# Side-chain substitutions in a minibinder against a PIN-family toxin

The starting design was a 65-residue helical minibinder that lay with its second and third helices against the target, a putative PIN-family toxin from a Chloroflexota toxin-antitoxin system.

Target sequence: MTERLRAVFDTNVIVSAFLSRSPTSPTQELIDRWLADEFTLVVCTAIVDELIEKLVERGVARSEIETFVALLDAFAEWVDIQEAAVVRLIPDDADDDVVIACALAGKADFVVTYDPHFAPLSNSYQGVRITKALPFLWAVRRDQPPAAK

Starting binder: MSKKERRVERRLKEMRRIAEEAGAPEEFTDEQYEEFDELGAQAADEIPEAFPEAKELYAKYLDGQ

Computed backbone of the complex, before any changes:
Amino acid sequence: MTERLRAVFDTNVIVSAFLSRSPTSPTQELIDRWLADEFTLVVCTAIVDELIEKLVERGVARSEIETFVALLDAFAEWVDIQEAAVVRLIPDDADDDVVIACALAGKADFVVTYDPHFAPLSNSYQGVRITKALPFLWAVRRDQPPAAK
Amino acid sequence: MSKKERRVERRLKEMRRIAEEAGAPEEFTDEQYEEFDELGAQAADEIPEAFPEAKELYAKYLDGQ
């Protein structure tokens, strides 16, 4: 495969990166590898607006939020989403529908999420894999889970 | 206690259990760390005020103070 992995992160995955300063957190490692130019992070305005709202509600310092938004502006790939293109897939969570729409519009390979509403009925949707942070991290590292040594 | 609050308390309790099972920060497996991250994020999704509570667990068990 000659192309980079492309992913949309659900906001709760990004929020988890603000819980720990440890570089060994899977989510924090993903942010570090994104900034090291190892994969493409795809975002849209609706996701970033939701992220900012969540970080403010959780008491994250404004300077920390502003720094992260500047990194998204500088290094993420931004896609536009038409409201009419957002398909209602997940009951009672319109924000999850936006995440899927962003992934389709941005031709992402992965959606990375901790939202249980994405849970076991679908590990993929229209060619987009839906995973937690660690399986995506394994793909970025080019690791395979439990290979005997 | 509300249903949301009880779910949050269960998530925070499970985070403590995972950390106690690991025994030290360097003993966390990637899978244990992911579960810790997931539980913390899910708790804050239910009740945003759980976010600083979850951060305290990171400080206690993982961040070295």

Helix 2 ran from the target's Leu134 and Arg141, past Tyr114 and Lys132, to Lys54 and Arg58. Helix 3 covered a hydrophobic patch around target Val15, Phe18 and Leu19, and the binder's tail ended near the target's Ser20 to Ser25 loop.

All structures and binding effects here were computed, and none was measured. Each mutant was built on the best design so far, called the reference, and compared with it. Substituted residues are always the binder's.

## The tail and the middle of helix 2

The first mutant changed Asp63, which only grazed target Ser20, Arg21 and Ser22, to Glu. Carrying it, the binder was predicted to bind about like the reference, so Asp63 stayed. Glu63 gained a salt bridge and a backbone hydrogen bond with target Arg21, but binder Lys55 left target Leu19, perhaps cancelling the gain.

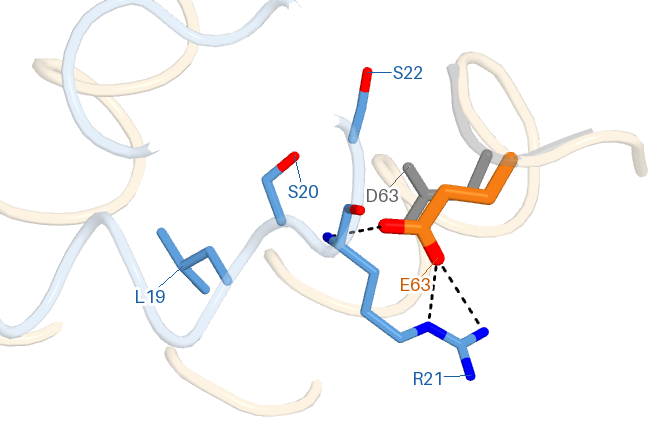
Asp63 to Glu near target Arg21, with the old side chain gray, the new one orange and target residues blue. The close-ups each come from a single predicted structure, whose polar contacts are dashed; the discussion ignores those that don't recur across predictions.

Consider next Gln42 to Met with Asp63 to Pro, where Gln42 had hydrogen-bonded to the backbone of target Tyr114. Predicted binding was far worse, and no reliable pose emerged. Met cannot replace that bond and Pro restricts the backbone, so either could have been responsible.

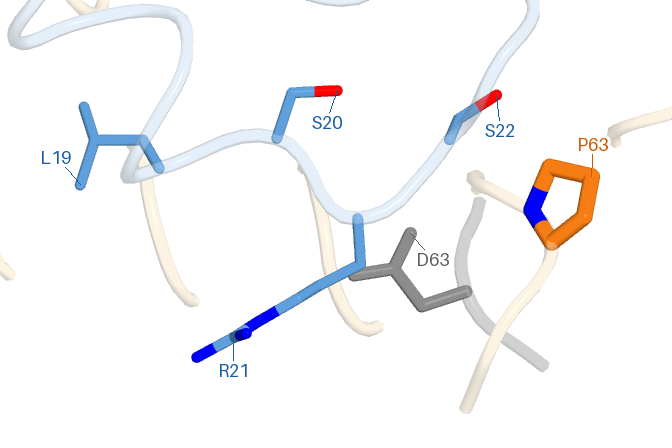
Asp63 to Pro beside target Leu19 to Ser22.

Glu31 rested on target Leu134, and Ala44 lay against target Arg58, bonding to it through the backbone. Once both became Gln, binding was expected to stay about level, and neither was kept. Gln44 added contact with target Val15 and another bond to Arg58, while binder Tyr33 and Asp37 lost bonds to target serines, apparently an even trade.

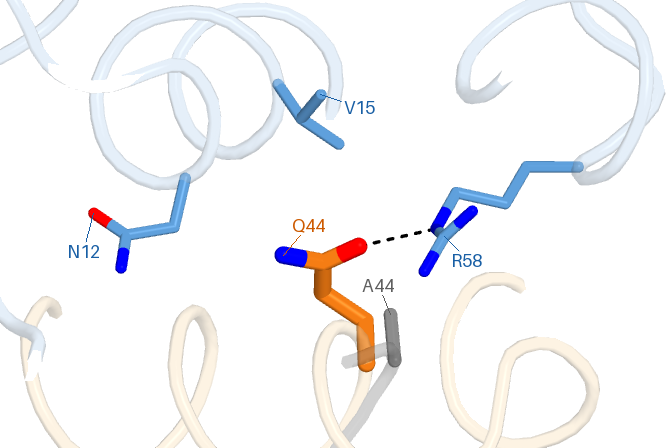
Ala44 to Gln with target Asn12, Val15 and Arg58.

For Ala41 to Met, at a position touching target Asn12, the computed effect was unfavorable. Met41 also reached target Val15 and Ser16, but binder Ala44 lost target Arg58 and binder Asp37 lost target Ser25. The larger side chain probably propped the helix away from the surface.

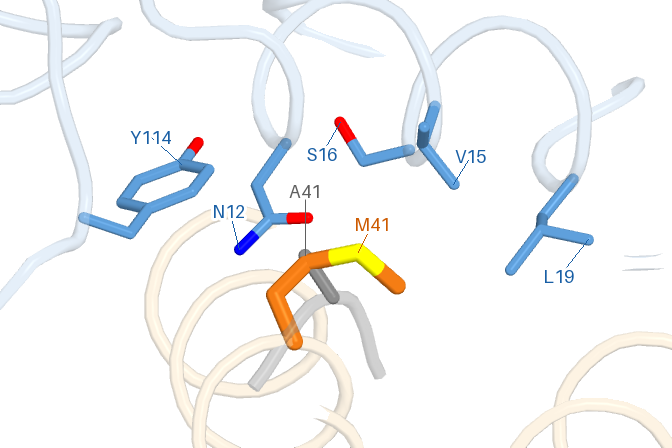
Ala41 to Met among target Asn12, Val15, Ser16, Leu19 and Tyr114.

Tyr33 hydrogen-bonded to target Ser20 and Ser22 and lay on Thr24, Ser25 and Pro26. With Tyr33 to Lys, the binder was predicted to bind better, and this mutant became the reference. Lys33 kept only Pro26, but binder Asp37 gained hydrogen bonds to the side chain and backbone of target Thr27. Removing the ring may have let the helix settle more comfortably.

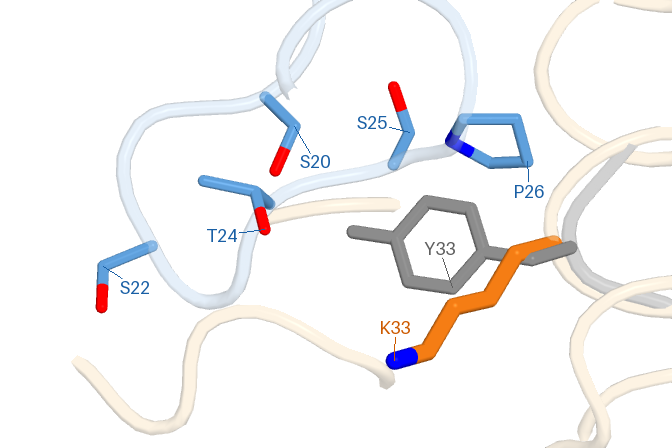
Tyr33 to Lys against target Ser20, Ser22, Thr24, Ser25 and Pro26.

## Along both contact helices

Take Asp37 to Tyr, Pro48 to Tyr and Leu62 to Trp together. Asp37 had bonded to target Ser25 and Thr27, Pro48 sat on target Glu57, and Leu62 brushed target Ser22. Predicted binding fell sharply, leaving no trustworthy pose. Crowding was plausible with three new aromatics, though no single one could be blamed.

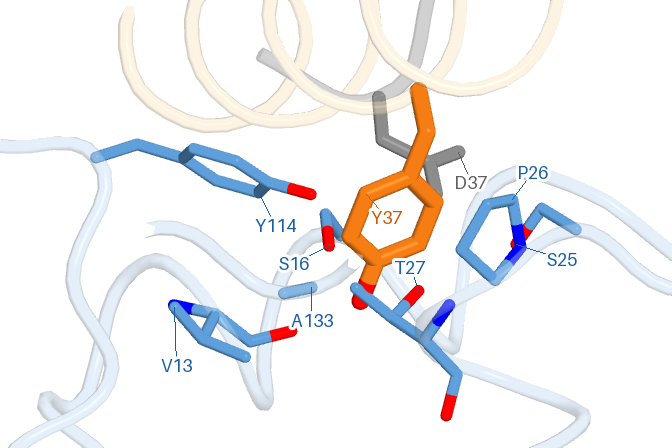
Asp37 to Tyr, overlaid on the reference pose, near target Ser16, Ser25, Thr27 and Tyr114.

The next mutant combined Glu38 to Gln, Ala41 to Val and Lys55 to Met. The old residues contacted target Tyr114 and Lys132, Asn12, and Leu19, respectively. With all three in place, binding was expected to decrease. Met55 still touched Leu19, but Gln38 reduced a salt bridge with Lys132 to a hydrogen bond, and Val41 pressed on target Val15 and Ser16 as Met had. Lost charge and added bulk were both plausible causes.

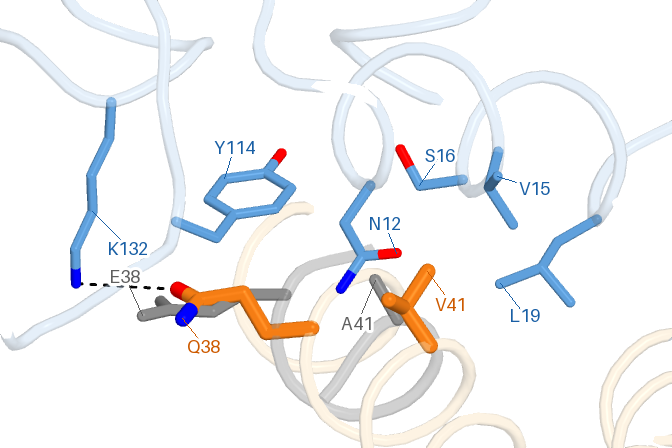
Ala41 to Val and Glu38 to Gln, with target Asn12, Val15, Ser16, Tyr114 and Lys132.

Asp30 to Glu, Asp37 to Ser and Ile47 to Leu came as a set. Asp30 touched target Leu134 and paired with Arg141, Asp37 held target Ser25 and Thr27, and Ile47 had no steady partner. The computed effect was favorable, and all three entered the reference. Glu30 kept its contacts and added a hydrogen bond to target Trp138, despite lying near binder Glu29. Ser37 bonded to target Ser16 and Tyr114, while Leu47 only skimmed target Arg58. Longer reach at 30 and a compact polar group at 37 may both have helped.

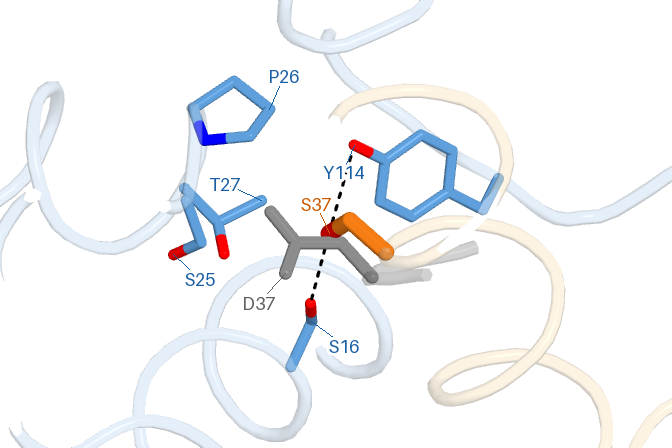
Asp37 to Ser among target Ser16, Ser25, Pro26, Thr27 and Tyr114.

Another mutant carried Glu30 to Arg, Glu31 to Leu and Ala44 to Gly. Besides Glu30's new network, this affected Glu31's light contact with target Leu134 and Trp138 and Ala44's backbone bond to target Arg58. It was predicted to bind far worse and had no dependable pose. Arg30 would face the like-charged target Arg141, and Gly tends to weaken helices, so there were at least two suspects.

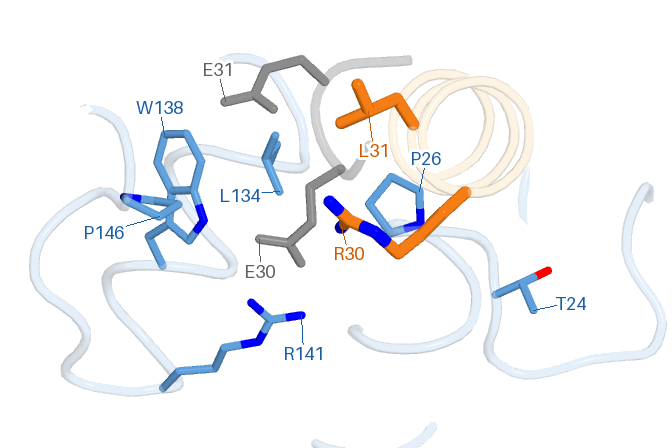
Glu30 to Arg and Glu31 to Leu, overlaid on the reference pose, near target Leu134, Trp138 and Arg141.

Consider Glu30 to Phe alone, replacing the partner of target Leu134, Trp138 and Arg141. This made predicted binding much worse. The ring lay on Leu134 and Trp138, but the salt bridge and hydrogen bond were gone, suggesting that hydrophobic contact could not stand in for the carboxylate.

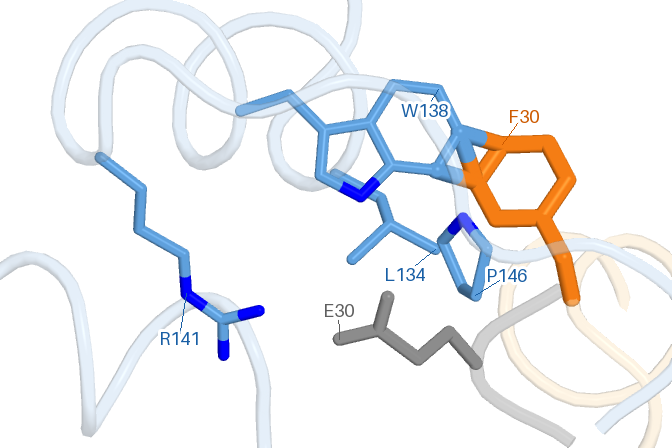
Glu30 to Phe with target Leu134, Trp138, Arg141 and Pro146.

Glu31 to Val, Gln42 to Ala and Pro48 to Gln replaced residues that had met target Leu134 and Trp138, the Tyr114 backbone, and Glu57 and Arg58, respectively. Once they were combined, binding was expected to drop steeply, and the binder could not be placed with confidence. Losing Gln42's bond or the proline at the start of helix 3 may have mattered.

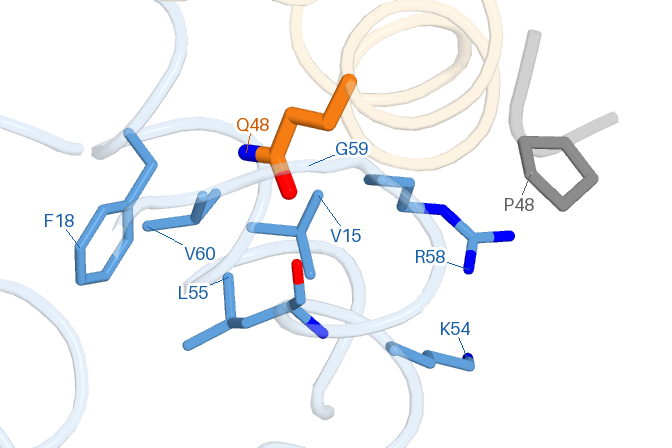
Pro48 to Gln, overlaid on the reference pose, near target Lys54, Arg58 and Val60.

Then came Ser37 to Val, Pro48 to Lys and Phe51 to Ile. Ser37 bonded to target Ser16 and Tyr114, Pro48 lay on target Glu57 and Arg58, and Phe51 nestled among target Val15, Phe18, Leu19, Arg58 and Val60. The computed effect was strongly unfavorable, with no credible pose. Ile probably filled that patch poorly, although the other substitutions may have contributed.

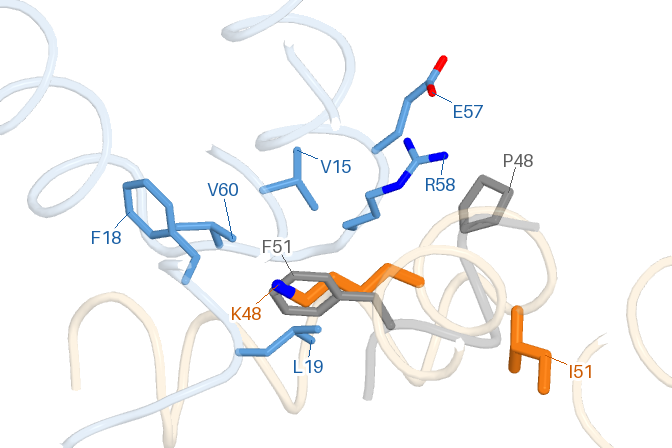
Phe51 to Ile and Pro48 to Lys, overlaid on the reference pose, by target Phe18, Leu19, Arg58 and Val60.

## The face of helix 2 around target Tyr114

Lys33 by now only brushed target Thr24 and Pro26, whereas Glu34 bonded to target Tyr114 and the backbone of Leu134. Carrying Lys33 to Thr and Glu34 to Ser, the binder was predicted to bind worse. Thr33 remained peripheral, and Ser34 merely touched Leu134. Ser was probably too short to span Glu's two partners, though its effect was not isolated.

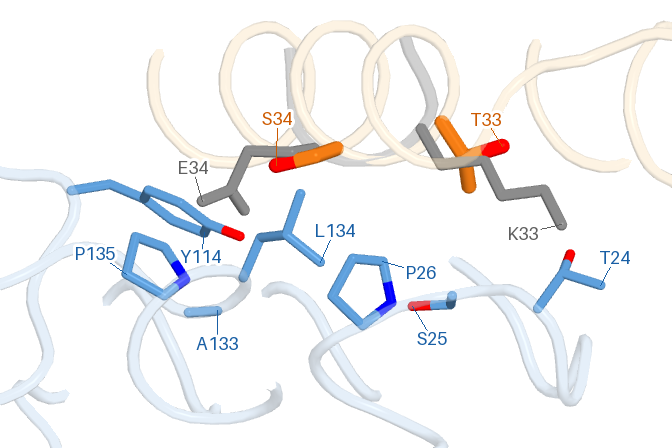
Glu34 to Ser and Lys33 to Thr, with target Thr24, Pro26, Tyr114 and Leu134.

Ser37 to Ile, on its own, replaced the hydroxyl that bonded to target Ser16 and Tyr114. It worsened predicted binding. Ile37 lay against target Ser25, Pro26 and Tyr114 without hydrogen-bonding. This polar niche seemed to suit a small polar residue, consistent with the mutants containing Tyr or Val here.

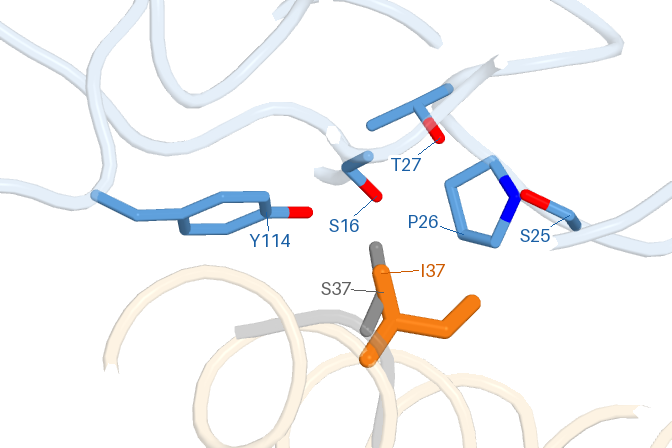
Ser37 to Ile among target Ser16, Ser25, Pro26, Thr27 and Tyr114.

Glu38 lay on target Tyr114 and formed a salt bridge with Lys132. Once Glu38 to Arg was introduced, binding was expected to decrease greatly. Arg38 found no steady partner, the pose shifted, and binder Glu30 lost its bond to target Trp138. Repulsion from Lys132 was the likely cause.

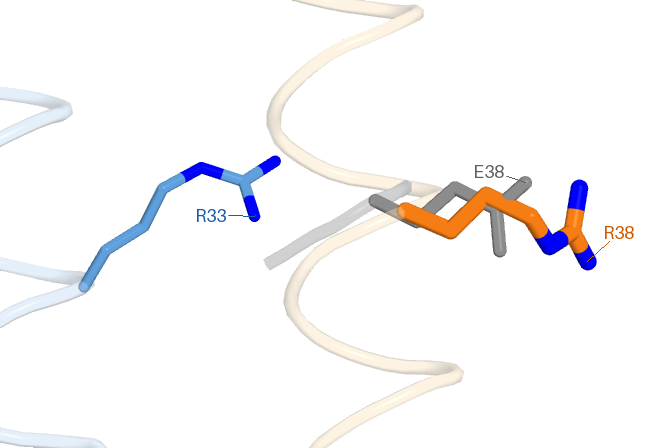
Glu38 to Arg, with the old binder overlaid on the new pose and target Arg33 drawn.

## The C-terminal end and the underside of helix 2

Leu62 to Tyr was paired with Gly64 to Pro. Leu62 had just reached target Ser22 and Thr24, and Gly64 had no consistent contact. The computed effect was favorable, making this the reference. Tyr62 lay along target Ser22, Thr24 and Ser25 and bonded to the backbone of the latter two, while Pro64 rested on Ser22. Tyr's hydroxyl may have anchored the helix end and Pro stiffened the tail, but their shares were unknown.

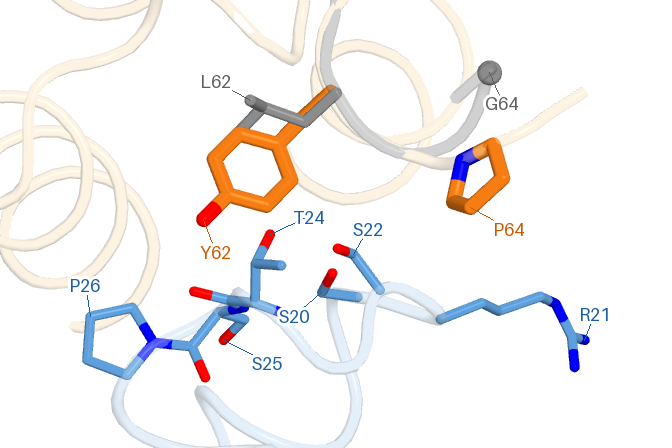
Leu62 to Tyr and Gly64 to Pro along target Ser20 to Pro26.

Gly40 made only faint contact with target Leu19. Carrying Gly40 to Lys, the binder was predicted to bind far worse, and no convincing pose was found. There was probably no room for a long charged side chain where the helix passed over the target.

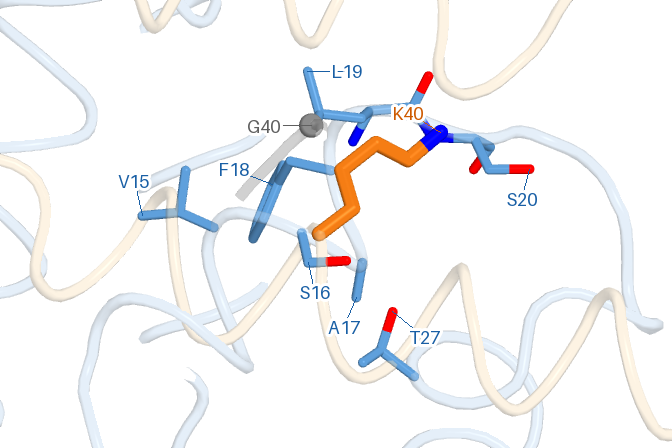
Gly40 to Lys, overlaid on the reference pose, near target Val15 to Ser20 and Thr27.

Consider Lys33 to Arg, Ala41 to Leu and Asp63 to Phe. Lys33 touched target Thr24 and Pro26, Ala41 touched target Tyr114, and Asp63 now bonded to target Ser20 and the backbone of Arg21 and Ser22. Predicted binding deteriorated badly, with no reliable pose. Bulk at 41 fitted the earlier pattern, but Phe63 would also have forfeited hydrogen bonds.

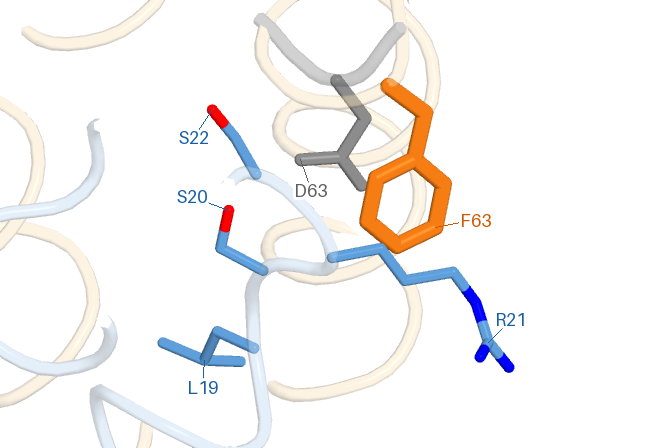
Asp63 to Phe, overlaid on the reference pose, beside target Leu19 to Ser22.

Glu38 to Trp again replaced the partner of target Tyr114 and Lys132. Its computed effect was strongly unfavorable, and the pose became uncertain. Together with the Gln and Arg mutants, this suggested that the negative charge mattered.

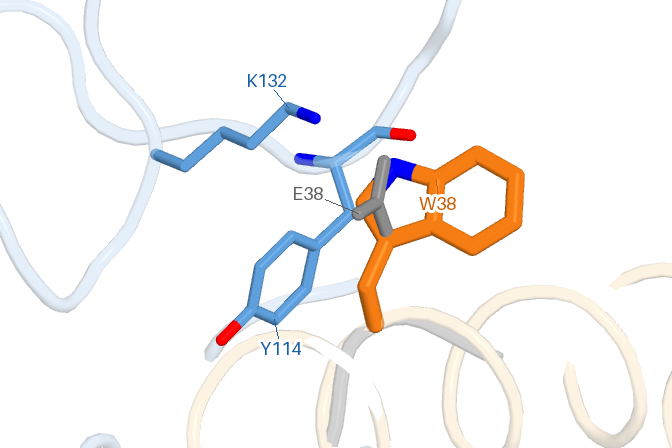
Glu38 to Trp, overlaid on the reference pose, with target Tyr114 and Lys132.

## What the predictions favor

The best design carried Asp30 to Glu, Tyr33 to Lys, Asp37 to Ser, Ile47 to Leu, Leu62 to Tyr and Gly64 to Pro. It was predicted to bind far better than the start, with a confidently modelled interface.

Final binder: MSKKERRVERRLKEMRRIAEEAGAPEEFTEEQKEEFSELGAQAADELPEAFPEAKELYAKYYDPQ

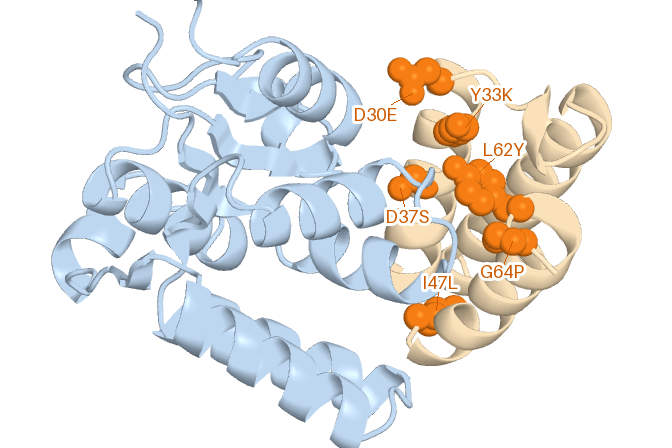
The final complex, with the target pale blue, the binder pale orange and side chains that differ from the start as orange spheres.

The predictions favored acids at binder positions 30 and 38, facing target Arg141 and Lys132. Around target Tyr114, they favored hydrogen bonds from Glu34, a small polar Ser37 and Gln42, with little bulk at 40 and 41. Lys was preferred to Tyr at 33, and Tyr62 with Pro64 suited the target's serine-rich loop, alongside binder Asp63.

Binder Phe51 covered the hydrophobic patch with Pro48 nearby, and Tyr58 lay on target Leu19, while binder Asp45 paired with target Lys54. Support for these four was weaker, since Gln42, Pro48 and Phe51 were changed only in combinations, and Asp45 and Tyr58 never were.

The changes to avoid, by these predictions, were removing or reversing the charge at 30 or 38, putting a hydrophobic side chain at 37, and enlarging 40 or 41.